Biochemist: The target is a DUF1320 domain-containing protein from Oscillospiraceae, and the binder is a nanobody, numbered sequentially along its chain.

Target sequence: MSCWEVKDYLGELTDISAYKEEEILPLCRSCIKEIDSRLKPDADREDFRVIAAAAGLAYYKLALKKSSLESEPSITSFKAGDVSIEQDSKTVEDFLERAKDFYDKKSADIIPLCKDDSFAFNQIKVM

Starting design: DVQLVESGGGLVQPGGSLRLSCAASESIVSTYIMAWYRQGPGEQRELVAVIFRSGSTDYADSVKGRFTISRDNAKNMVYLLMSNLRPEDTAVYYCNRLGRGPWGQGTQVTVSS

In silico complex, binder last:
Amino acid sequence: MSCWEVKDYLGELTDISAYKEEEILPLCRSCIKEIDSRLKPDADREDFRVIAAAAGLAYYKLALKKSSLESEPSITSFKAGDVSIEQDSKTVEDFLERAKDFYDKKSADIIPLCKDDSFAFNQIKVM
Amino acid sequence: DVQLVESGGGLVQPGGSLRLSCAASESIVSTYIMAWYRQGPGEQRELVAVIFRSGSTDYADSVKGRFTISRDNAKNMVYLLMSNLRPEDTAVYYCNRLGRGPWGQGTQVTVSS
């Protein structure tokens, strides 16, 4: 799977137009590496479930970053939106919860492709 | 108006266990995504564990398999069960709603022989 496939899928999940490629591509590569480290050696890296899991992880990480930025003092000091500050925080938490739920589902879809450490050790003997 | 009080820290030997507690005012524990953070000497505060309103959890890689976040909505409590503690877990631990400040006093955890 390529970082471009993951980036394209991420763009379907959330608006990434505000990010430069220098910001998004390293995130996608990192998420690919993290997902790849869980896969069996012979798992098909072009399986759509693998691509979806990597994109879901990137989506979740972006949502975490966004939730942290919106808690900065500049956001909390906005006078015109004093009443809306609680509403904005709730909206950010709803967004993050949906991203986590999406990633959890896509992560579950690749379980059959993931390593079984005890099983992998025993296979050497039979070959 | 929201008050969060961390407790349960202390001095423990490597390999030991501690349970941190976070007492919240009102029903915020069931309403918000809750998290534990930590800050070591001269370091930035880092996210350690998060519990979502659904009950789903997530952890920093450095603590996966050793730490468990949980909550009791009826008591407005959040917990962090820390096991197999290492010297690098030494920090002040903070509980908060995810992505929010200001920070409380925290609770000191020191892992030392």
């Amino acid at each position: 799977m390529s970082c471009w496939e993951v980036k394209d899928y991420l763009g379907e999940l959330t608006d990434i137009s505000a990010y430069k490629e220098e910001e998004i591509l390293p995130l996608c590569r990192s998420c690919i590496k993290e997902i790849d480290s869980r896969l069996k050696p012979d798992a098909d890296r072009e399986d759509f479930r693998v691509i979806a899991a990597a994109a879901g992880l990137a989506y979740y990480k972006l949502a975490l970053k966004k939730s942290s930025l919106e808690s900065e003092p500049s956001i909390t000091s906005f006078k015109a939106g004093d009443v809306s500050i609680e509403q904005d925080s709730k909206t950010v938490e709803d967004f993050l919860e949906r991203a986590k739920d999406f990633y959890d589902k896509k992560s579950a879809d690749i379980i059959p492709l993931c390593k079984d450490d005890s099983f992998a050790f025993n296979q050497i003997k039979v070959m | 108006d929201v008050q969060l009080v961390e407790s349960g820290g202390g001095l423990v030997q490597p390999g030991g266990s501690l349970r941190l507690s976070c007492a919240a005012s009102e029903s915020i524990v069931s309403t918000y995504i809750m998290a534990w953070y930590r800050q070591g000497p001269g370091e930035q505060r880092e996210l350690v564990a998060v519990i979502f309103r659904s009950g789903s959890t997530d952890y920093a890689d450095s603590v996966k398999g050793r730490f468990t976040i949980s909550r009791d909505n009826a008591k407005n409590m959040v917990y962090l069960l820390m096991s197999n503690l290492r010297p690098e877990d030494t920090a002040v631990y903070y509980c908060n709603r995810l992505g929010r400040g200001p920070w409380g006093q925290g609770t000191q955890v020191t892992v030392s022989s």

How does it sit?

Structural biologist: Mostly against target helices. Binder Ile33, Phe52 and Leu98 meet target Leu96, while binder Arg53 and Arg100 form salt bridges with nearby acidic residues. Every structure and outcome here is a computed prediction, untested by experiment.

Biochemist: The first variant has leucine in place of Tyr32, aspartate in place of Arg53 and phenylalanine in place of Leu98. Tyr32 hydrogen-bonds to target Glu86, Arg53 pairs with target Asp94 and Glu97, and Leu98 touches target Leu96. Does it qualify as a predicted improvement?

Structural biologist: It doesn't; predicted binding drops sharply, and no reliable pose emerges. Aspartate facing acidic residues may be repelled, though the mutations can't be separated.

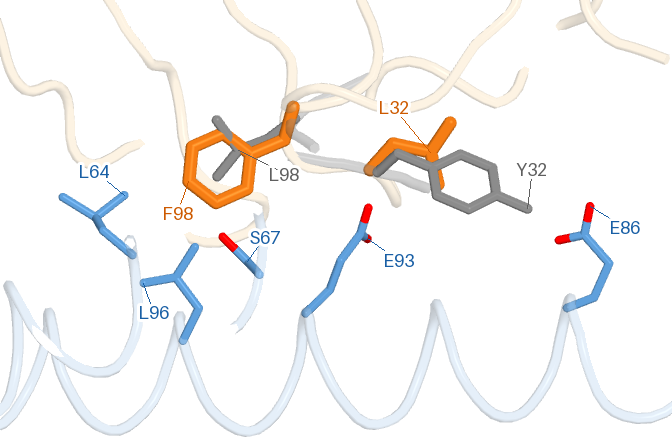
Phe98 and Leu32 overlaid on the earlier pose near target Glu86, Glu93 and Leu96, with old side chains gray, new ones orange and target residues blue. Each close-up shows one of several predicted models, with close polar atoms joined by dashes; the discussion ignores those that don't recur across predictions.

Biochemist: What happens to predicted affinity with isoleucine in place of Tyr32, threonine in place of Ser54 and methionine in place of Gly99? Tyr32 also leans on target Glu93, Ser54 bonds to target Glu97, and Gly99's backbone to target Ser71.

Structural biologist: Predicted affinity falls steeply, and the binder's placement is uncertain. Methionine may crowd a spot where glycine brings the backbone close.

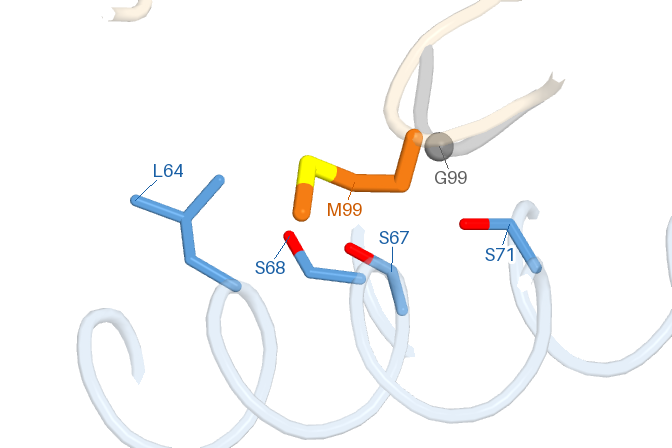
Met99 overlaid on the earlier pose near target Ser67, Ser68 and Ser71.

Biochemist: Is it favourable to put glutamate in place of Ser54, proline in place of Thr57 and valine in place of Asp58? Ser54 faces target Glu97, Thr57 grazes target Lys100, and Asp58 hydrogen-bonds to target Tyr60.

Structural biologist: No, it is predicted to be unfavourable, with no dependable pose. Valine's side chain cannot hydrogen-bond to the tyrosine, and glutamate could repel target Glu97.

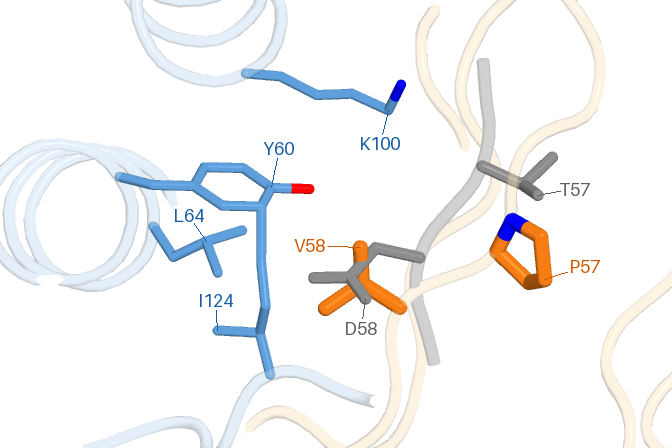
Val58 and Pro57 near target Tyr60, Leu64 and Lys100.

Biochemist: Is a variant with proline in place of Thr31, phenylalanine in place of Tyr32 and serine in place of Ile33 deleterious? Thr31's backbone bonds to target Lys90, Tyr32 to target Glu86, and Ile33 rests on target Glu93 and Leu96.

Structural biologist: Yes, deleterious in the prediction, and the pose is unresolved. Losing the tyrosine hydroxyl or the isoleucine's nonpolar surface could contribute.

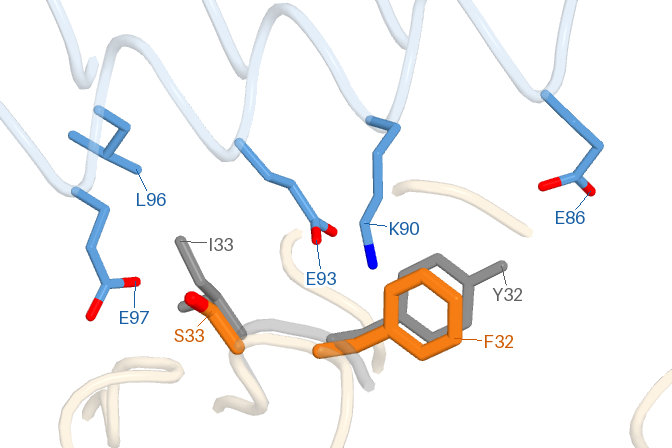
Ser33 and Phe32 overlaid on the earlier pose near target Glu86, Glu93 and Leu96.

Biochemist: My budget only covers improvements. Does isoleucine in place of Leu98, which lies against target Leu96, qualify?

Structural biologist: It qualifies; predicted binding rises greatly, and this becomes the working design. Ile98 meets target Ser67 and Ser68, although binder Ser54 loses its backbone bond to target Glu97. The two side chains are isomers, so shape is the likely reason: branching next to the backbone may seat this one better.

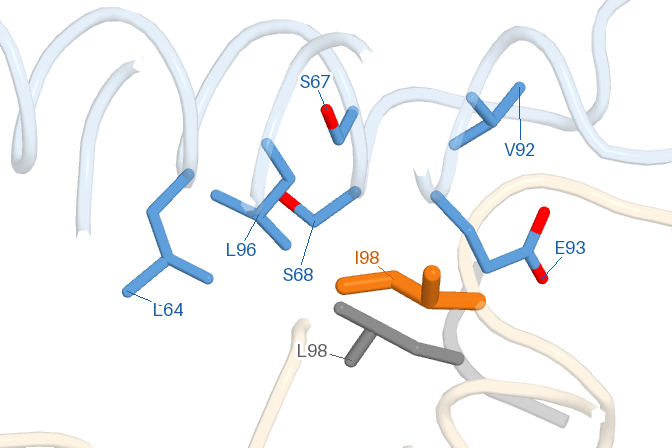
Isoleucine in place of Leu98, near target Ser67, Ser68 and Leu96.

Biochemist: Ile33 now touches target Glu93, Leu96 and Glu97. What happens with arginine in place of Ile33?

Structural biologist: Predicted affinity plunges, leaving no trustworthy pose. Despite the neighbouring acids, this position seems to need a compact hydrophobic group against the target's leucine.

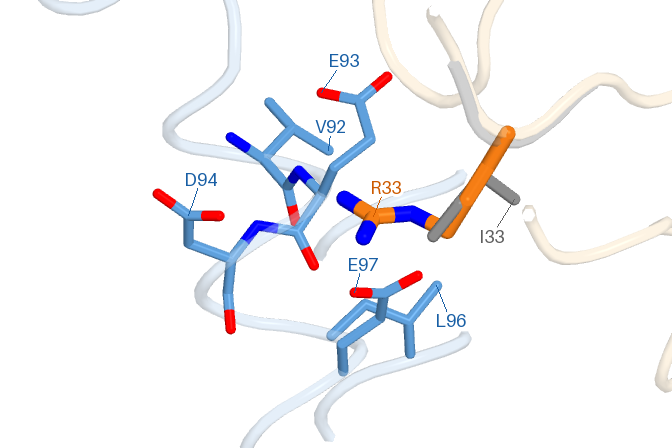
Arg33 overlaid on the earlier pose near target Glu93, Leu96 and Glu97.

Biochemist: Are threonine in place of Tyr32, lysine in place of Arg53 and aspartate in place of Ser56 favourable together? Tyr32 leans on target Glu93, Arg53 pairs with target Asp94 and Glu97 but sits near target Lys90, and Ser56 brushes target Lys100.

Structural biologist: Yes, favourable as modelled, and all three enter the working design. The pose shifts, and Thr32 only skims target Glu93. Lys53 pairs with target Glu97, and Asp56 with target Lys100, albeit near target Asp104. Better charge matching may explain it, but no mutation is isolated.

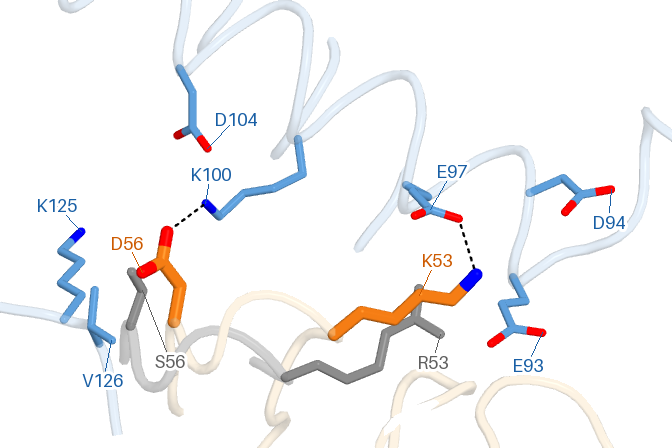
Lys53 and Asp56 near target Glu97, Lys100 and Asp104.

Biochemist: Is it deleterious to have serine in place of Thr32, methionine in place of Asp56 and threonine in place of Gly99? Thr32 and Gly99 lightly touch target Glu93 and Val92 respectively, and Asp56 pairs with target Lys100.

Structural biologist: Yes, severely so in the prediction, with no settled pose. Methionine cannot make that salt bridge, and position 99 may lack room for threonine.

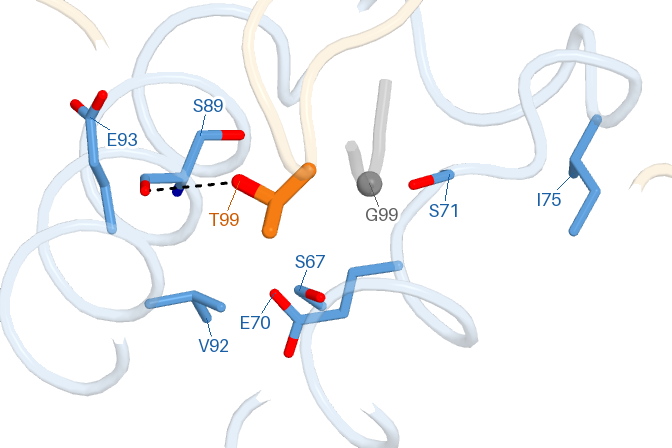
Thr99 near target Ser67, Ser71 and Val92.

Biochemist: Does a variant with tyrosine in place of Thr32, glycine in place of Ile33 and isoleucine in place of Asp56 qualify as a gain? The old residues respectively skim target Glu93, cover target Leu96 and pair with target Lys100.

Structural biologist: It doesn't; predicted binding is much weaker. In a shifted pose, Tyr32 bonds to target Glu86, but Gly33 keeps only its backbone bond to target Glu93. Ile56 merely touches target Lys100, and Lys53 loses target Glu97. The lost packing and salt bridges probably outweigh the new contacts.

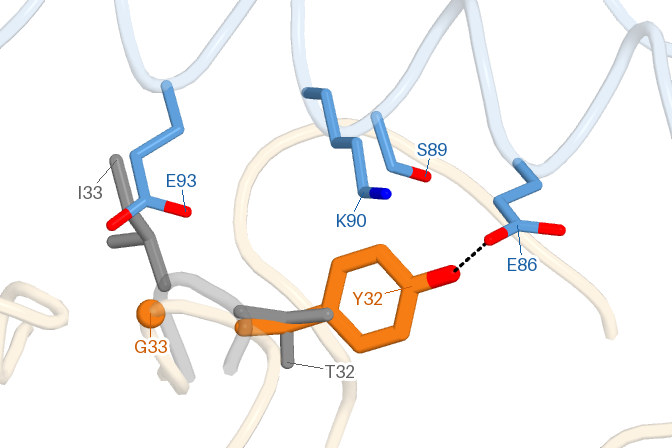
Gly33 and Tyr32 near target Glu86, Lys90 and Glu93, with the old binder overlaid on the new pose.

Biochemist: What happens with tyrosine in place of Thr32, serine in place of Asp56 and tyrosine in place of Arg100? Thr32 grazes target Glu93, Asp56 pairs with target Lys100, and Arg100 with target Glu86 and Glu93.

Structural biologist: Predicted affinity falls. The pose moves, Tyr32 rests on target Glu93, Ser56 hardly reaches target Lys100, and Tyr100 finds no lasting partner. Giving up those salt bridges without replacements is the likely cost.

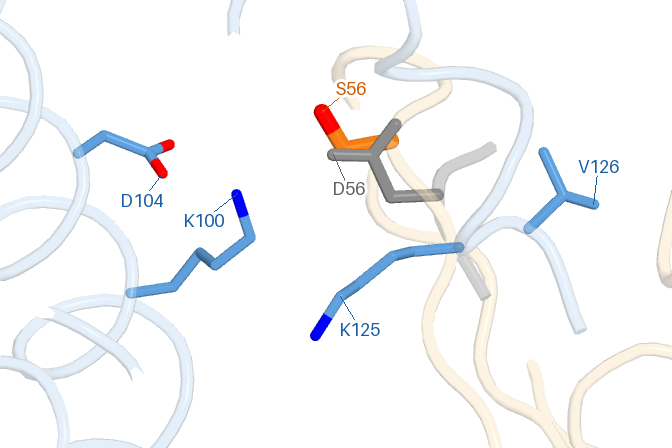
Serine in place of Asp56, near target Lys100, Asp104 and Lys125.

Biochemist: Is it favourable to put glutamate in place of Phe52, isoleucine in place of Lys53 and isoleucine in place of Asp56? Phe52 lies against target Tyr60, Leu96 and Lys100, while the other two pair with target Glu97 and Lys100.

Structural biologist: No, it is predicted to be very unfavourable, and no convincing pose appears. It probably inverts the chemistry needed, putting charge on a hydrophobic patch and hydrocarbon opposite charges.

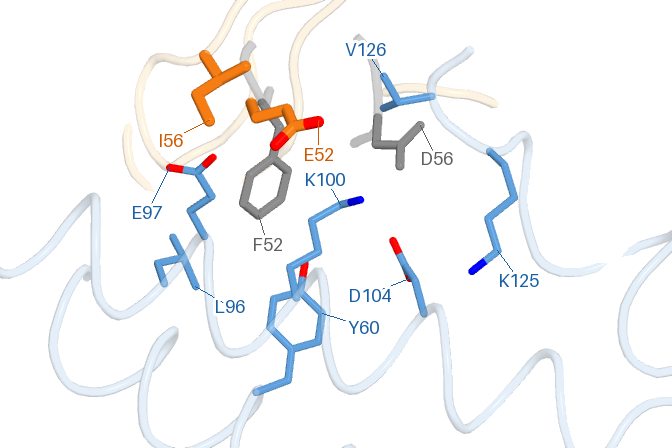
Glu52 and Ile56 near target Tyr60, Leu96 and Lys100.

Biochemist: Is proline in place of Phe52 deleterious by itself, given that ring's contacts with target Tyr60, Leu96 and Lys100?

Structural biologist: Yes, strongly deleterious as computed, and the binder can't be placed reliably. Proline probably covers too little of that patch and may distort the loop.

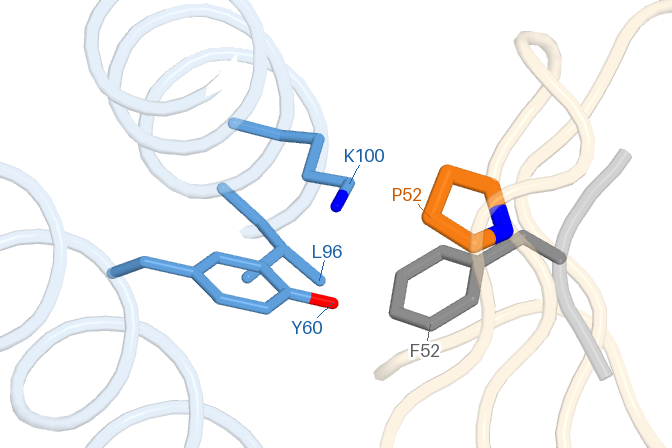
Proline in place of Phe52, near target Tyr60, Leu96 and Lys100.

Biochemist: Does a variant with alanine in place of Ile33, serine in place of Lys53 and methionine in place of Arg100 earn its cost? Ile33 covers target Leu96, Lys53 pairs with target Glu97, and Arg100 with target Glu86 and Glu93.

Structural biologist: It doesn't; predicted binding drops a long way. The pose shifts: Ala33 and Ser53 contact target Glu93, Met100 meets target Asp88 and Ser89, and Asp56 loses its salt bridge. Less hydrophobic cover and less charge pairing probably both matter.

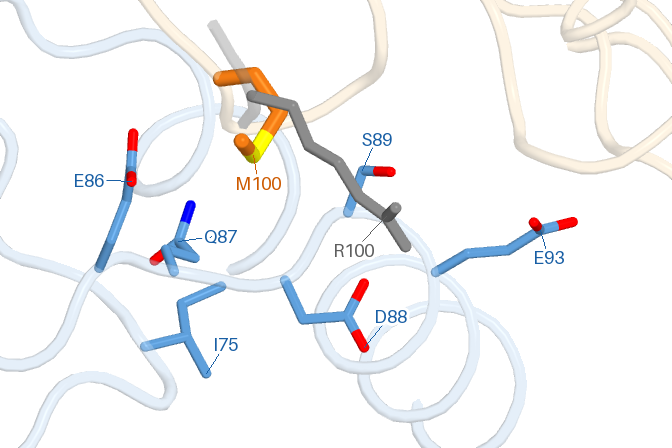
Met100 near target Glu86, Asp88 and Ser89.

Biochemist: What happens with asparagine in place of Ile33, leucine in place of Lys53 and leucine in place of Ile98? Both isoleucines touch target Glu93 and Leu96, and Lys53 pairs with target Glu97.

Structural biologist: Predicted affinity falls heavily, with no clear pose. This undoes the helpful mutation at 98, though the other two may also hurt.

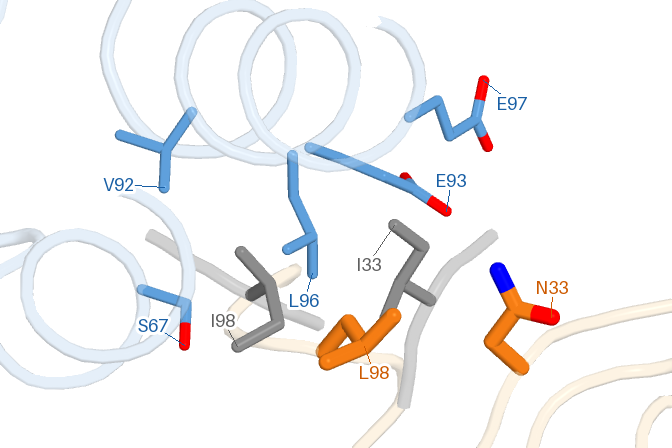
Leu98 and Asn33 near target Ser67, Glu93 and Leu96.

Biochemist: Are arginine in place of Thr32, tyrosine in place of Arg100 and serine in place of Gly101 favourable? Thr32 brushes target Glu93, Arg100 pairs with target Glu86 and Glu93, and Gly101 has no steady partner.

Structural biologist: Yes, predicted to be favourable, and the working design takes all three. Arg32 now pairs with both glutamates and bonds to target Ser89. Tyr100 lies on target Ile85 and Ser89, Ser101 grazes target Ser71 and Ile85, and Lys53 gains a salt bridge to target Glu93. Tyr100 appeared earlier in a losing variant, so it may suit only when another residue takes over the arginine's role.

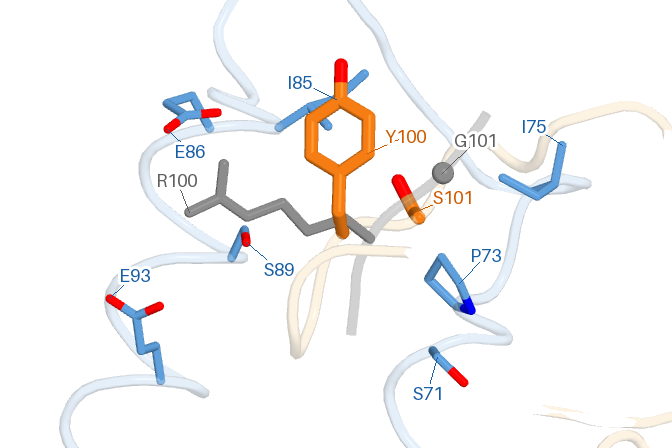
Tyr100 and Ser101 near target Ser71, Ile85 and Ser89.

Biochemist: Is tyrosine in place of Ile33 deleterious? The isoleucine still sits on target Glu93 and Leu96.

Structural biologist: Yes, the predicted loss is large. Tyr33 keeps those contacts and bonds to target Glu97, but Lys53 loses that glutamate and Ile98 loses target Val92. The bulky ring seems to disturb its neighbours.

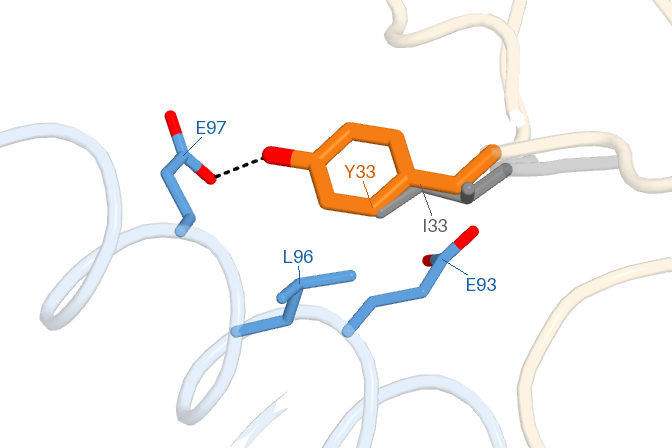
Tyrosine in place of Ile33, near target Glu93, Leu96 and Glu97.

Biochemist: Does a variant with glycine in place of Tyr59, methionine in place of Tyr100 and tyrosine in place of Ser101 qualify as better? Tyr59 touches target Met127, Tyr100 target Ile85 and Ser89, and Ser101 skims target Ser71 and Ile85.

Structural biologist: It doesn't; predicted binding goes down. Tyr101 reaches target Ser71, Glu72 and Pro73, but Gly59 and Met100 hold no steady contact. Binder Arg97 also loses target Glu86, and Pro102 loses target Ile85. The new ring apparently cannot compensate.

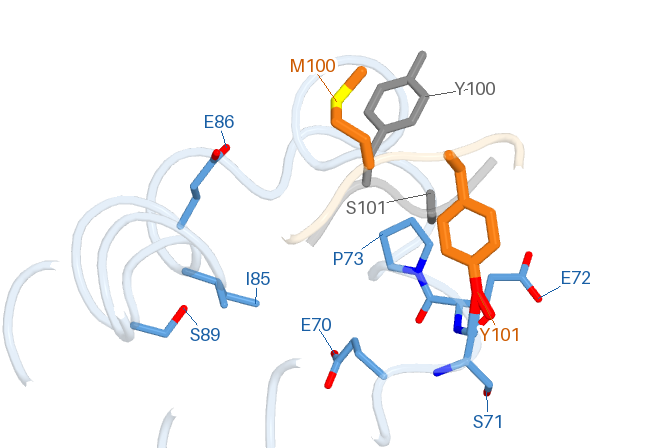
Tyr101 and Met100 near target Ser71, Pro73 and Ile85.

Biochemist: What happens with isoleucine in place of Val50, arginine in place of Lys53 and methionine in place of Ile98? Val50 grazes target Leu64, Lys53 pairs with target Glu93 and Glu97, and Ile98 nestles among target Ser67, Val92, Glu93 and Leu96.

Structural biologist: Predicted affinity falls sharply, and the binder moves elsewhere: Ile50 meets target Tyr9, Arg53 target Glu5, and Met98 target Asp8 and Glu12. The contacts don't show which mutation drives the move.

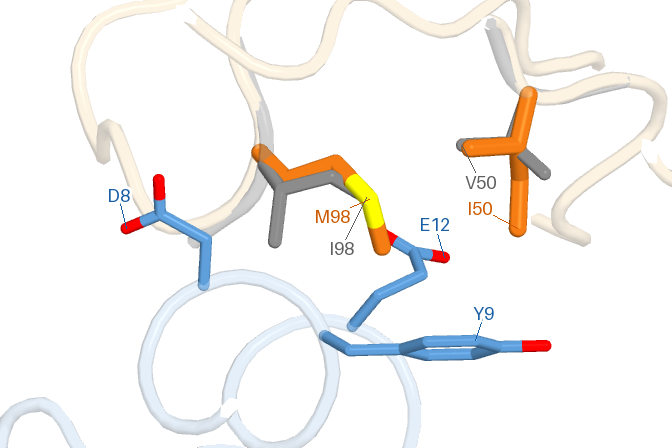
Met98 and Ile50 near target Asp8, Tyr9 and Glu12, with the old binder overlaid on the new pose.

Biochemist: Which design is best overall?

Structural biologist: The one carrying Arg32, Lys53, Asp56, Ile98, Tyr100 and Ser101. It is predicted to bind far better than the start, with moderate confidence in its interface.

Final design: DVQLVESGGGLVQPGGSLRLSCAASESIVSTRIMAWYRQGPGEQRELVAVIFKSGDTDYADSVKGRFTISRDNAKNMVYLLMSNLRPEDTAVYYCNRIGYSPWGQGTQVTVSS

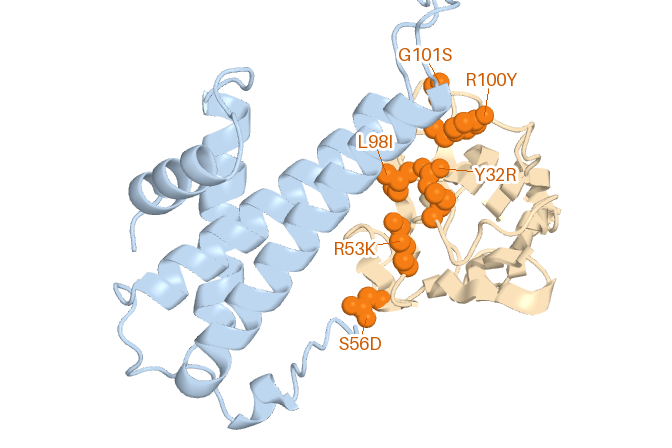
The final complex, target pale blue and binder pale orange, with side chains that differ from the start as orange spheres.

Biochemist: So what does this target want?

Structural biologist: The predictions favour a closely fitted hydrophobic centre around target Leu96, made of binder Ile33, Phe52 and Ile98. Single mutations support those choices best. Around it they favour matched charges: binder Arg32 and Lys53 facing target Glu86, Glu93 and Glu97, and binder Asp56 facing target Lys100 and Lys125. At the edges, binder Asp58 bonds to target Tyr60, and binder Tyr100 covers target Ile85. These outer preferences are less certain, because they come from combined mutations.

The predictions argue against bulky or charged residues at binder position 33, proline at 52 and leucine at 98. More tentatively, avoid shrinking position 33, replacing Gly99 or removing a salt bridge without supplying another.